The target is a bacterial lipoprotein, possibly a single domain of it: MSTRPPHLFPYHGIRIMNQEEYNQLDYNYAHCAGTNCPKANQCLRHTAYTLLHTNTREYFTVTNPQVITGRQPCPAYDADRKERFAWGISHIYDNVRAADLHRVKQEVMSCFSTSLYYHIKQQRRAITEKEQSCIRSAITDMGYDGNLIEFDRYEEQYPTLMRIARQK

The starting design is a minibinder of 77 residues: MKYKGIELSPSQEEMLEAILPVATGGLNGYSPEQERELRKSAEERIEAAGLDPFELDDFIDDFFDEVEEVAKEIANQ

A model of the two together, with the target as the first chain:
Amino acid sequence: MSTRPPHLFPYHGIRIMNQEEYNQLDYNYAHCAGTNCPKANQCLRHTAYTLLHTNTREYFTVTNPQVITGRQPCPAYDADRKERFAWGISHIYDNVRAADLHRVKQEVMSCFSTSLYYHIKQQRRAITEKEQSCIRSAITDMGYDGNLIEFDRYEEQYPTLMRIARQK
Amino acid sequence: MKYKGIELSPSQEEMLEAILPVATGGLNGYSPEQERELRKSAEERIEAAGLDPFELDDFIDDFFDEVEEVAKEIANQ
């Protein structure tokens, strides 16, 4: 029998950046007060700003208020939403015939710089949703079902905590 | 060629030399299409040397950090 009361807030699957995640932000990650911004409640820079009252940073970086004024589209907007990253490509070729393997590998490698491809292969860098889609498309273009491939594991995380900038 | 005490077999030296244009091209900001052409040229060089192009992929996996180090030193010249 549990004696713990439920949380003050209901569980609805909404993810809010917690203090541990906040502490992992680079010190130069720009915070934003969101003044006059209609997307403030959707922006991770504003979420970070609201968490300042619960942290010990003596300084923090802010967006330039003379440039970032709440006008849309905002060039500094960073969605307060985790992305589903993948790790590892050790099984993406499992259904590829041996005679085609070299050609399929070359097409997948074209989604990346050569250095980045090997970093991803060695699991030194995660694979964004856009990059996963490129890999699936490359396999599909070579005549295999790109929707059947599986990456080695998945992780939901803010791109900035993976040190990956969101691409527009 | 000897580099920071790395001893390579003759086939590994050939693979290193074949892949270096790809690695330096990546550091110089070449497009994926440009790198694809350089990789194709690297494989042709490997085949011309009597080596299996699939061994180049294994070489890169085994020596990735060393290849990048050599390429960075070349790019800094």
């Amino acid at each position: 029998m549990s004696t713990r009361p439920p949380h003050l807030f209901p569980y609805h699957g909404i993810r809010i950046m917690n203090q541990e995640e906040y502490n992992q932000l680079d010190y130069n990650y720009a915070h934003c007060a969101g003044t006059n911004c209609p997307k403030a409640n959707q922006c991770l820079r504003h979420t970070a700003y609201t968490l300042l009252h619960t942290n010990t940073r003596e300084y923090f970086t802010v967006t330039n208020p003379q440039v970032i004024t709440g006008r849309q589209p905002c060039p500094a907007y960073d969605a307060d939403r985790k992305e589903r990253f993948a790790w590892g490509i050790s099984h993406i070729y499992d259904n590829v015939r041996a005679a085609d393997l070299h050609r399929v590998k070359q097409e997948v490698m074209s989604c990346f710089s050569t250095s980045l491809y090997y970093h991803i292969k060695q699991q030194r860098r995660a694979i964004t949703e856009k990059e996963q889609s490129c890999i699936r498309s490359a396999i599909t273009d070579m005549g295999y079902d790109g929707n059947l491939i599986e990456f080695d594991r998945y992780e939901e995380q803010y791109p900035t905590l993976m040190r990956i900038a969101r691409q527009k | 060629m000897k580099y920071k005490g790395i001893e390579l077999s003759p086939s590994q030296e050939e693979m290193l030399e074949a892949i270096l244009p790809v690695a330096t091209g990546g550091l110089n900001g070449y497009s994926p299409e440009q790198e694809r052409e350089l990789r194709k040229s690297a494989e042709e060089r490997i085949e011309a040397a009597g080596l299996d192009p699939f061994e180049l992929d294994d070489f890169i996996d085994d020596f990735f950090d060393e290849v990048e180090e050599v390429a960075k030193e070349i790019a800094n010249q």

The site runs from target His102 to Arg124 and is mostly helical. It combines positive charges (Lys105, Lys121, Arg124) with polar groups and packing surfaces such as Met109 and Tyr118. The binder meets it mainly with helices 2 and 3.

Every structure here, and every gain, loss or tie, is computed rather than measured. Each design is compared with its parent, the best design so far, and all mutations are in the binder.

## Design 1: F64S

What happens when F64S puts a small polar side chain on helix 3?

Prediction: The design comes out about level with the parent, which is kept. Binder Phe64 lies against target Ser115, Tyr118, His119, Gln122 and Arg124, whereas the serine variant cannot be placed reliably. The contacts do not explain the tie.

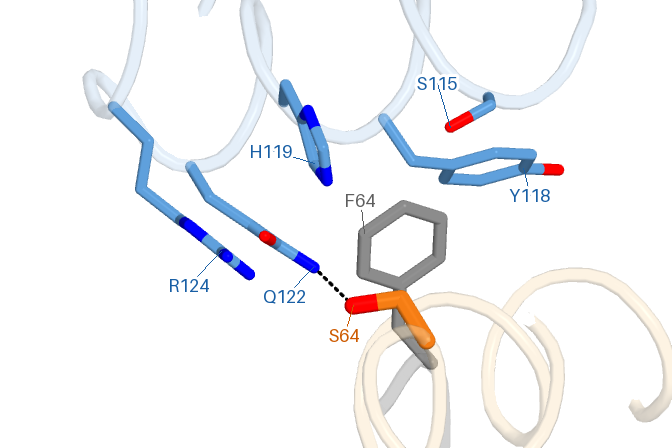
F64S near target Ser115, Tyr118 and His119, with the old side chain gray, the new one orange and target residues blue. Each close-up shows one of several predicted models, with close polar atoms joined by dashes; the discussion ignores those that don't recur across predictions.

## Design 2: E43K

How does E43K, a charge reversal on helix 2, fare?

Prediction: It is inferior by the score. Binder Glu43 hydrogen-bonds to target His102 and Gln106. The lysine variant has no dependable modelled position, but added positive charge may be unwelcome near target Lys105.

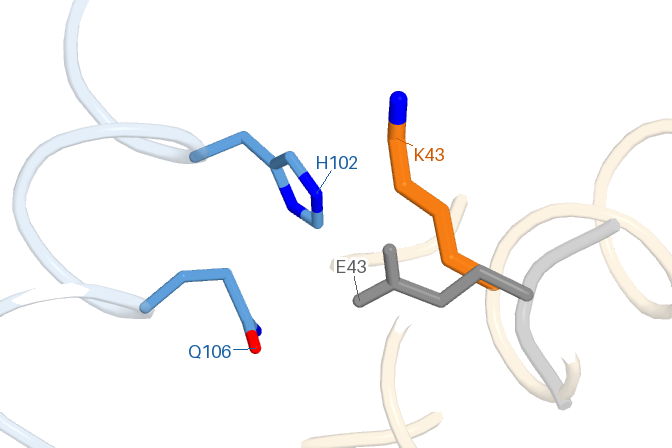
E43K beside target His102 and Gln106.

## Design 3: E35Q, R36K, E43R, F54D

What if E35Q, R36K and E43R on helix 2 join F54D on helix 3?

Prediction: The combination is computed to be unfavorable. In the parent, binder Glu35 hydrogen-bonds to target Thr114, binder Arg36 pairs with target Glu107, and the other two positions touch target His102. The variant's placement is uncertain, and no single mutation can be blamed.

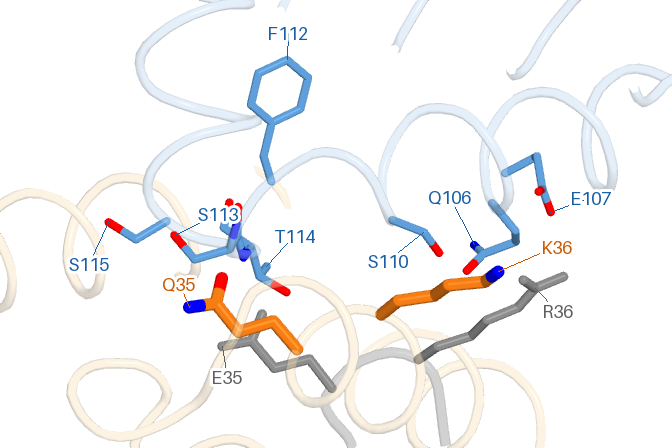
E35Q and R36K, laid onto the parent's pose, near target Glu107, Ser113 and Thr114.

## Design 4: D57W

On helix 3, what does D57W do by trading a charge for a large aromatic group?

Prediction: It comes out far ahead and becomes the parent. Binder Asp57 forms a salt bridge with target Lys105 and a hydrogen bond to target Tyr118. Tryptophan instead rests against target His102, Gln106 and Met109, and burying this surface plausibly outweighs the lost polar contacts. Binder Arg39 also shifts a hydrogen bond from target Thr114 to Ser110.

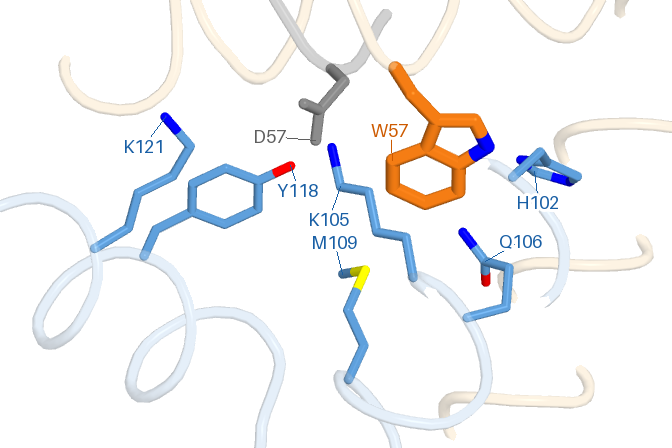
D57W among target His102, Lys105, Gln106, Met109 and Tyr118.

## Design 5: R39M

What follows when R39M keeps a long side chain on helix 2 but removes its charge?

Prediction: The design falls far behind. Binder Arg39 hydrogen-bonds to target Gln106 and Ser110 while lying against target Met109. Methionine cannot donate those bonds, which may be why no reliable arrangement emerges.

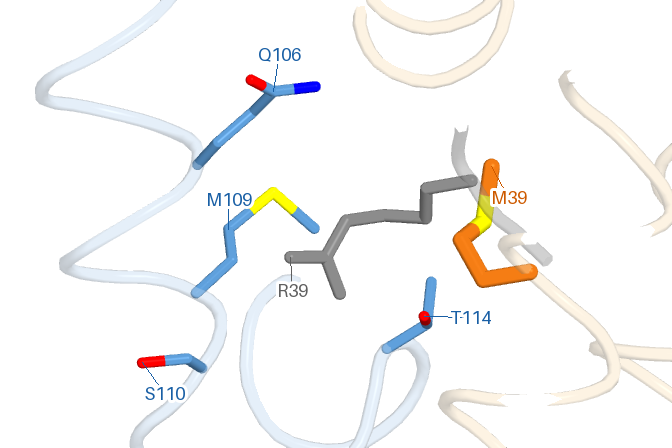
R39M with target Gln106, Met109, Ser110 and Thr114.

## Design 6: E68N

How does E68N, which makes a helix 3 side chain shorter and neutral, compare?

Prediction: It is computed to be strongly unfavorable. In this parent, binder Glu68 hydrogen-bonds to target His119 and forms a salt bridge with target Arg124. Asparagine's contacts are uncertain, but it probably lacks the necessary reach or charge.

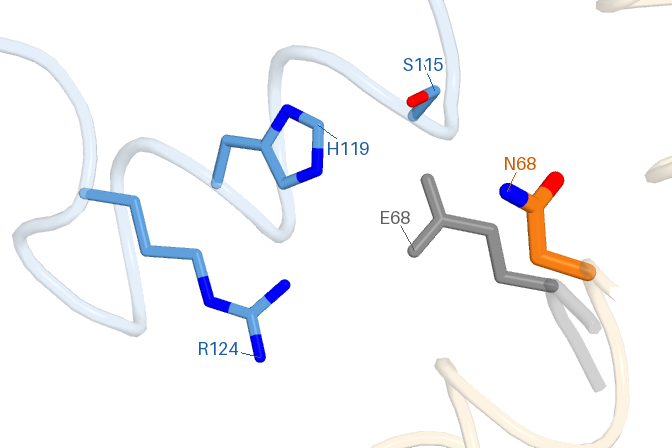
E68N near target Ser115, His119 and Arg124.

## Design 7: F54H

What does exchanging one ring for another through F54H do?

Prediction: The design is inferior by the score. Both rings sit against target His102, so the contacts alone do not explain the difference. The smaller, more polar histidine may make a poorer packing surface.

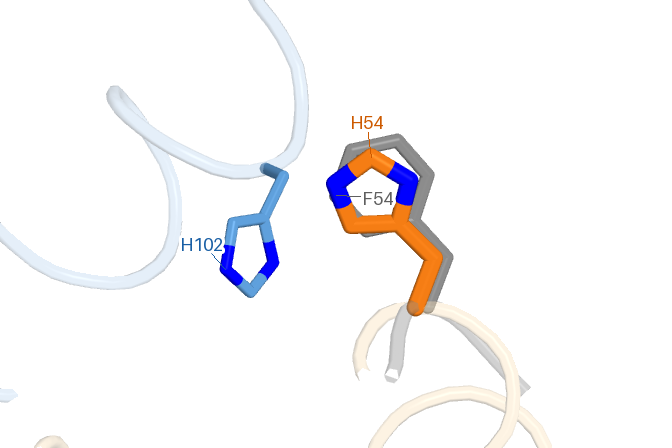
F54H beside target His102.

## Design 8: F54Q

And if F54Q places a flexible amide there?

Prediction: This comes out far behind the parent. Glutamine only grazes target His102, and binder Asp65 switches its salt bridge from target Arg124 to Lys121. Together with F54H, this suggests that position 54 prefers a ring, especially a nonpolar one.

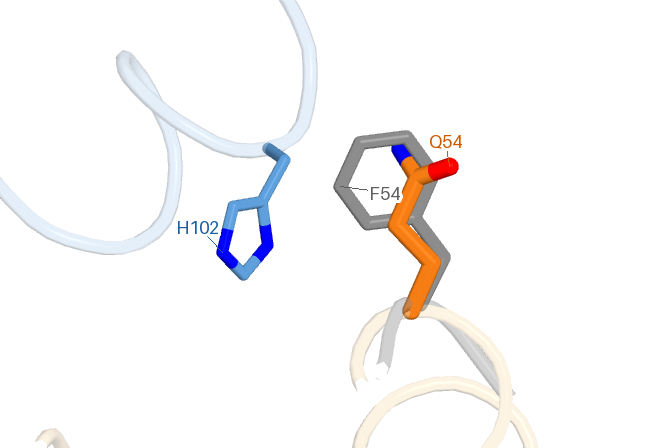
F54Q beside target His102.

## Design 9: I60F

How does helix 3 respond to the added bulk of I60F?

Prediction: The mutation is computed to be unfavorable. Phenylalanine keeps isoleucine's contact with target Tyr118 and also reaches target Thr114. However, binder Asp65 loses its hydrogen bond to target Gln122, and binder Glu68 its salt bridge with target Arg124. The ring may nudge the helix out of place.

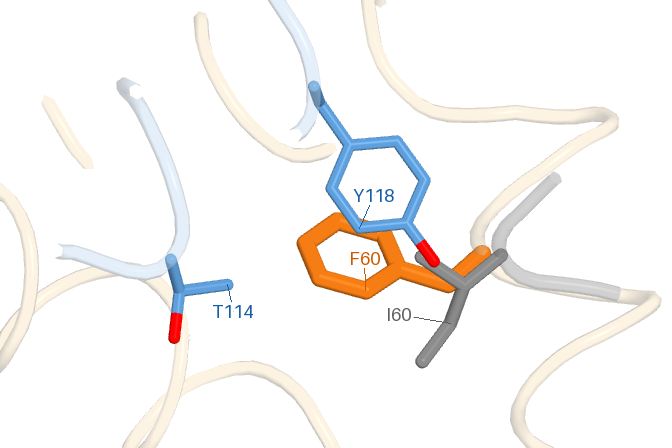
I60F with target Thr114 and Tyr118.

## Design 10: F64Q

What does F64Q do in the parent carrying Trp57?

Prediction: It is far inferior by the score. Binder Phe64 covers target Ser115, Tyr118 and His119, while the glutamine variant has no trustworthy placement. Lost nonpolar packing may contribute, but serine's tie in the starting design suggests that the cost depends on the parent or the particular side chain.

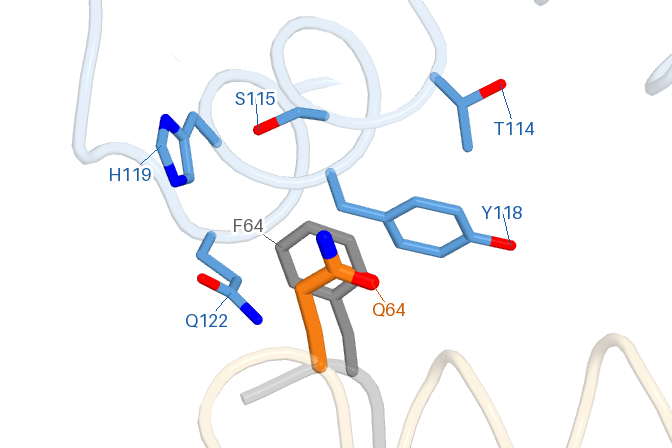
F64Q near target Ser115, Tyr118 and His119.

## Design 11: D65E

What comes of D65E, which lengthens an acid on helix 3 by one carbon?

Prediction: The design comes out behind. Binder Asp65 hydrogen-bonds to target Gln122 and pairs with target Arg124, whereas glutamate merely brushes that glutamine. Since the charge is unchanged, geometry is the likely cause.

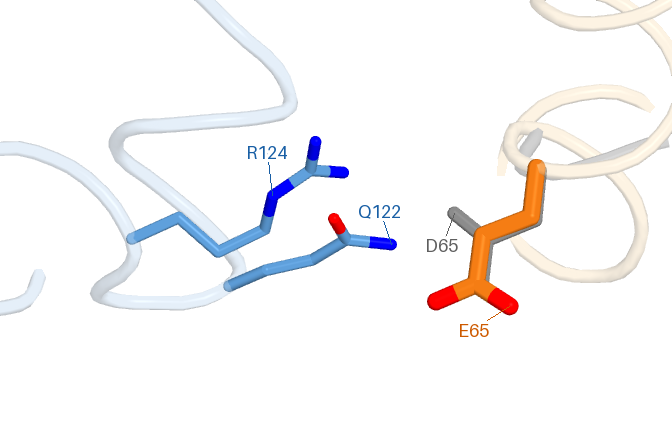
D65E with target Gln122 and Arg124.

## Design 12: A23V, E43Y, W57D, I60M

How do A23V, E43Y, W57D and I60M, spread over three helices, fare together?

Prediction: The design is superior by the score, and all four mutations carry forward. On helix 1, binder Val23 lightly touches target Thr114 and Ser115, where alanine has no steady contact. Binder Tyr43 replaces a hydrogen bond to target His102 with packing, and binder Met60 keeps the contact with target Tyr118.

Binder Asp57 gives up tryptophan's packing and recovers its salt bridge with target Lys105, while binder Asp61 pairs with target Lys121 again. No mutation can be credited alone, so this does not show that aspartate beats tryptophan at position 57.

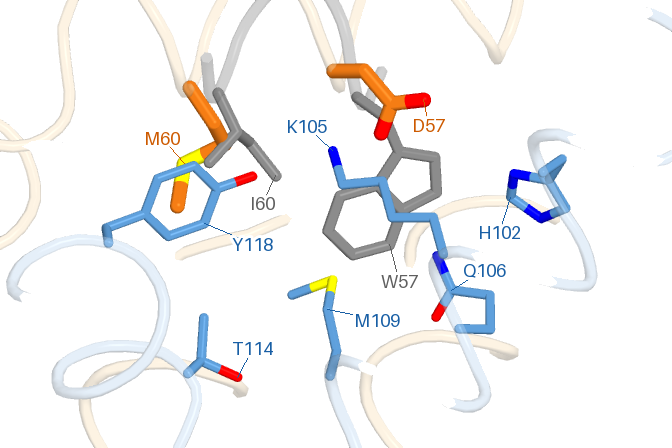
W57D and I60M among target His102, Lys105, Met109 and Tyr118.

## Design 13: E35D

What happens when E35D shortens an acid on helix 2?

Prediction: The effect is computed to be about neutral, and the parent stays. Like glutamate, aspartate touches target Ser113 and hydrogen-bonds to the backbone and side chain of target Thr114. That probably explains the tie, although binder Arg36 loses its salt bridge with target Glu107.

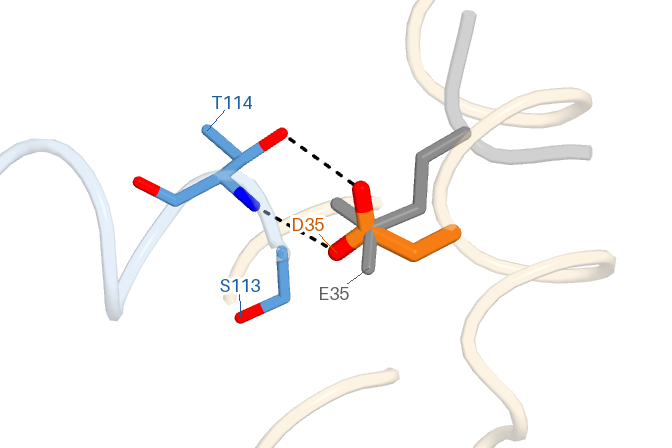
E35D beside target Ser113 and Thr114.

## Design 14: F64L

What if F64L makes position 64 smaller while keeping it nonpolar?

Prediction: It comes out ahead and becomes the parent. Leucine retains contact with target Tyr118 and His119 but not Ser115. Binder Arg36 and Tyr43 gain packing against target Gln106, and binder Arg39 gains a hydrogen bond to target Thr114. Leucine may let the helices settle better while supplying a hydrophobic surface that serine and glutamine lack.

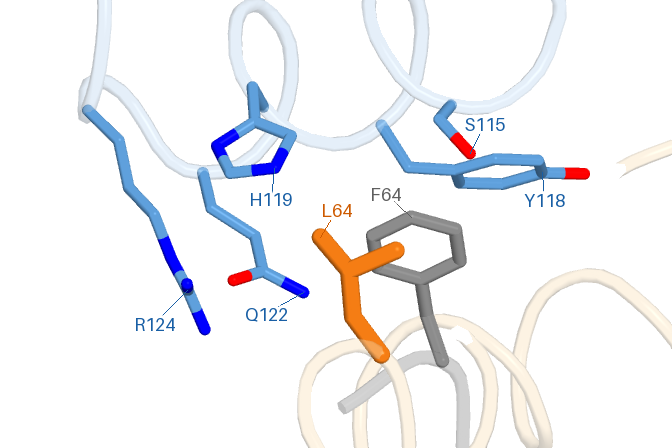
F64L near target Ser115, Tyr118 and His119.

## Design 15: M60N

How does M60N, which introduces a short polar side chain on helix 3, compare?

Prediction: It falls far behind and is not kept. Binder Met60 rests on target Tyr118, whereas the asparagine variant cannot be positioned with confidence. Taken with I60F, this suggests that the spot suits a nonpolar side chain without a bulky ring.

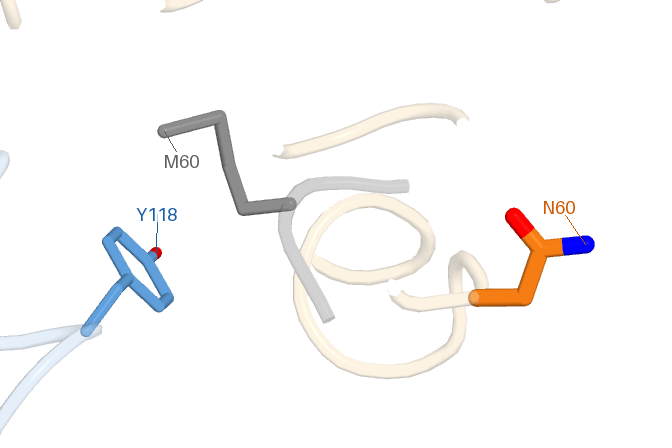
M60N, laid onto the parent's pose, beside target Tyr118.

## What this target wants

The best overall is Design 14, which carries A23V, E43Y, I60M and F64L. It has a confidently modelled interface and comes out far ahead of the start in the prediction.

Its sequence is: MKYKGIELSPSQEEMLEAILPVVTGGLNGYSPEQERELRKSAYERIEAAGLDPFELDDFMDDFLDEVEEVAKEIANQ

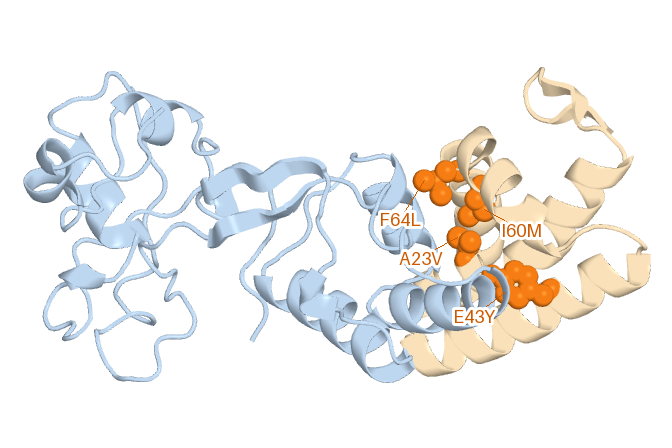
The final complex, with the target pale blue, the binder pale orange and side chains that differ from the start as orange spheres.

On binder helix 2, the predictions favor arginine at 39, hydrogen-bonding to target Gln106 and lying over target Met109. Either acid serves at 35, facing target Thr114. Tyrosine at 43 fits against target His102 and Gln106, though its own contribution is not isolated.

On helix 3, they favor phenylalanine at 54 against target His102, methionine or isoleucine at 60 against target Tyr118, and leucine at 64 against target Tyr118 and His119. Acids surround this packing: binder Asp61, Asp65 and Glu68 meet target Lys121, Arg124 and His119, respectively. Position 57 can pair with target Lys105 as aspartate, although tryptophan is strongly favored in the only direct comparison.

The predictions argue against lysine at 43, polar replacements at 54, phenylalanine or asparagine at 60, and glutamine at 64. They also disfavor changing the charge or reach of well-placed polar side chains, as in R39M, D65E and E68N.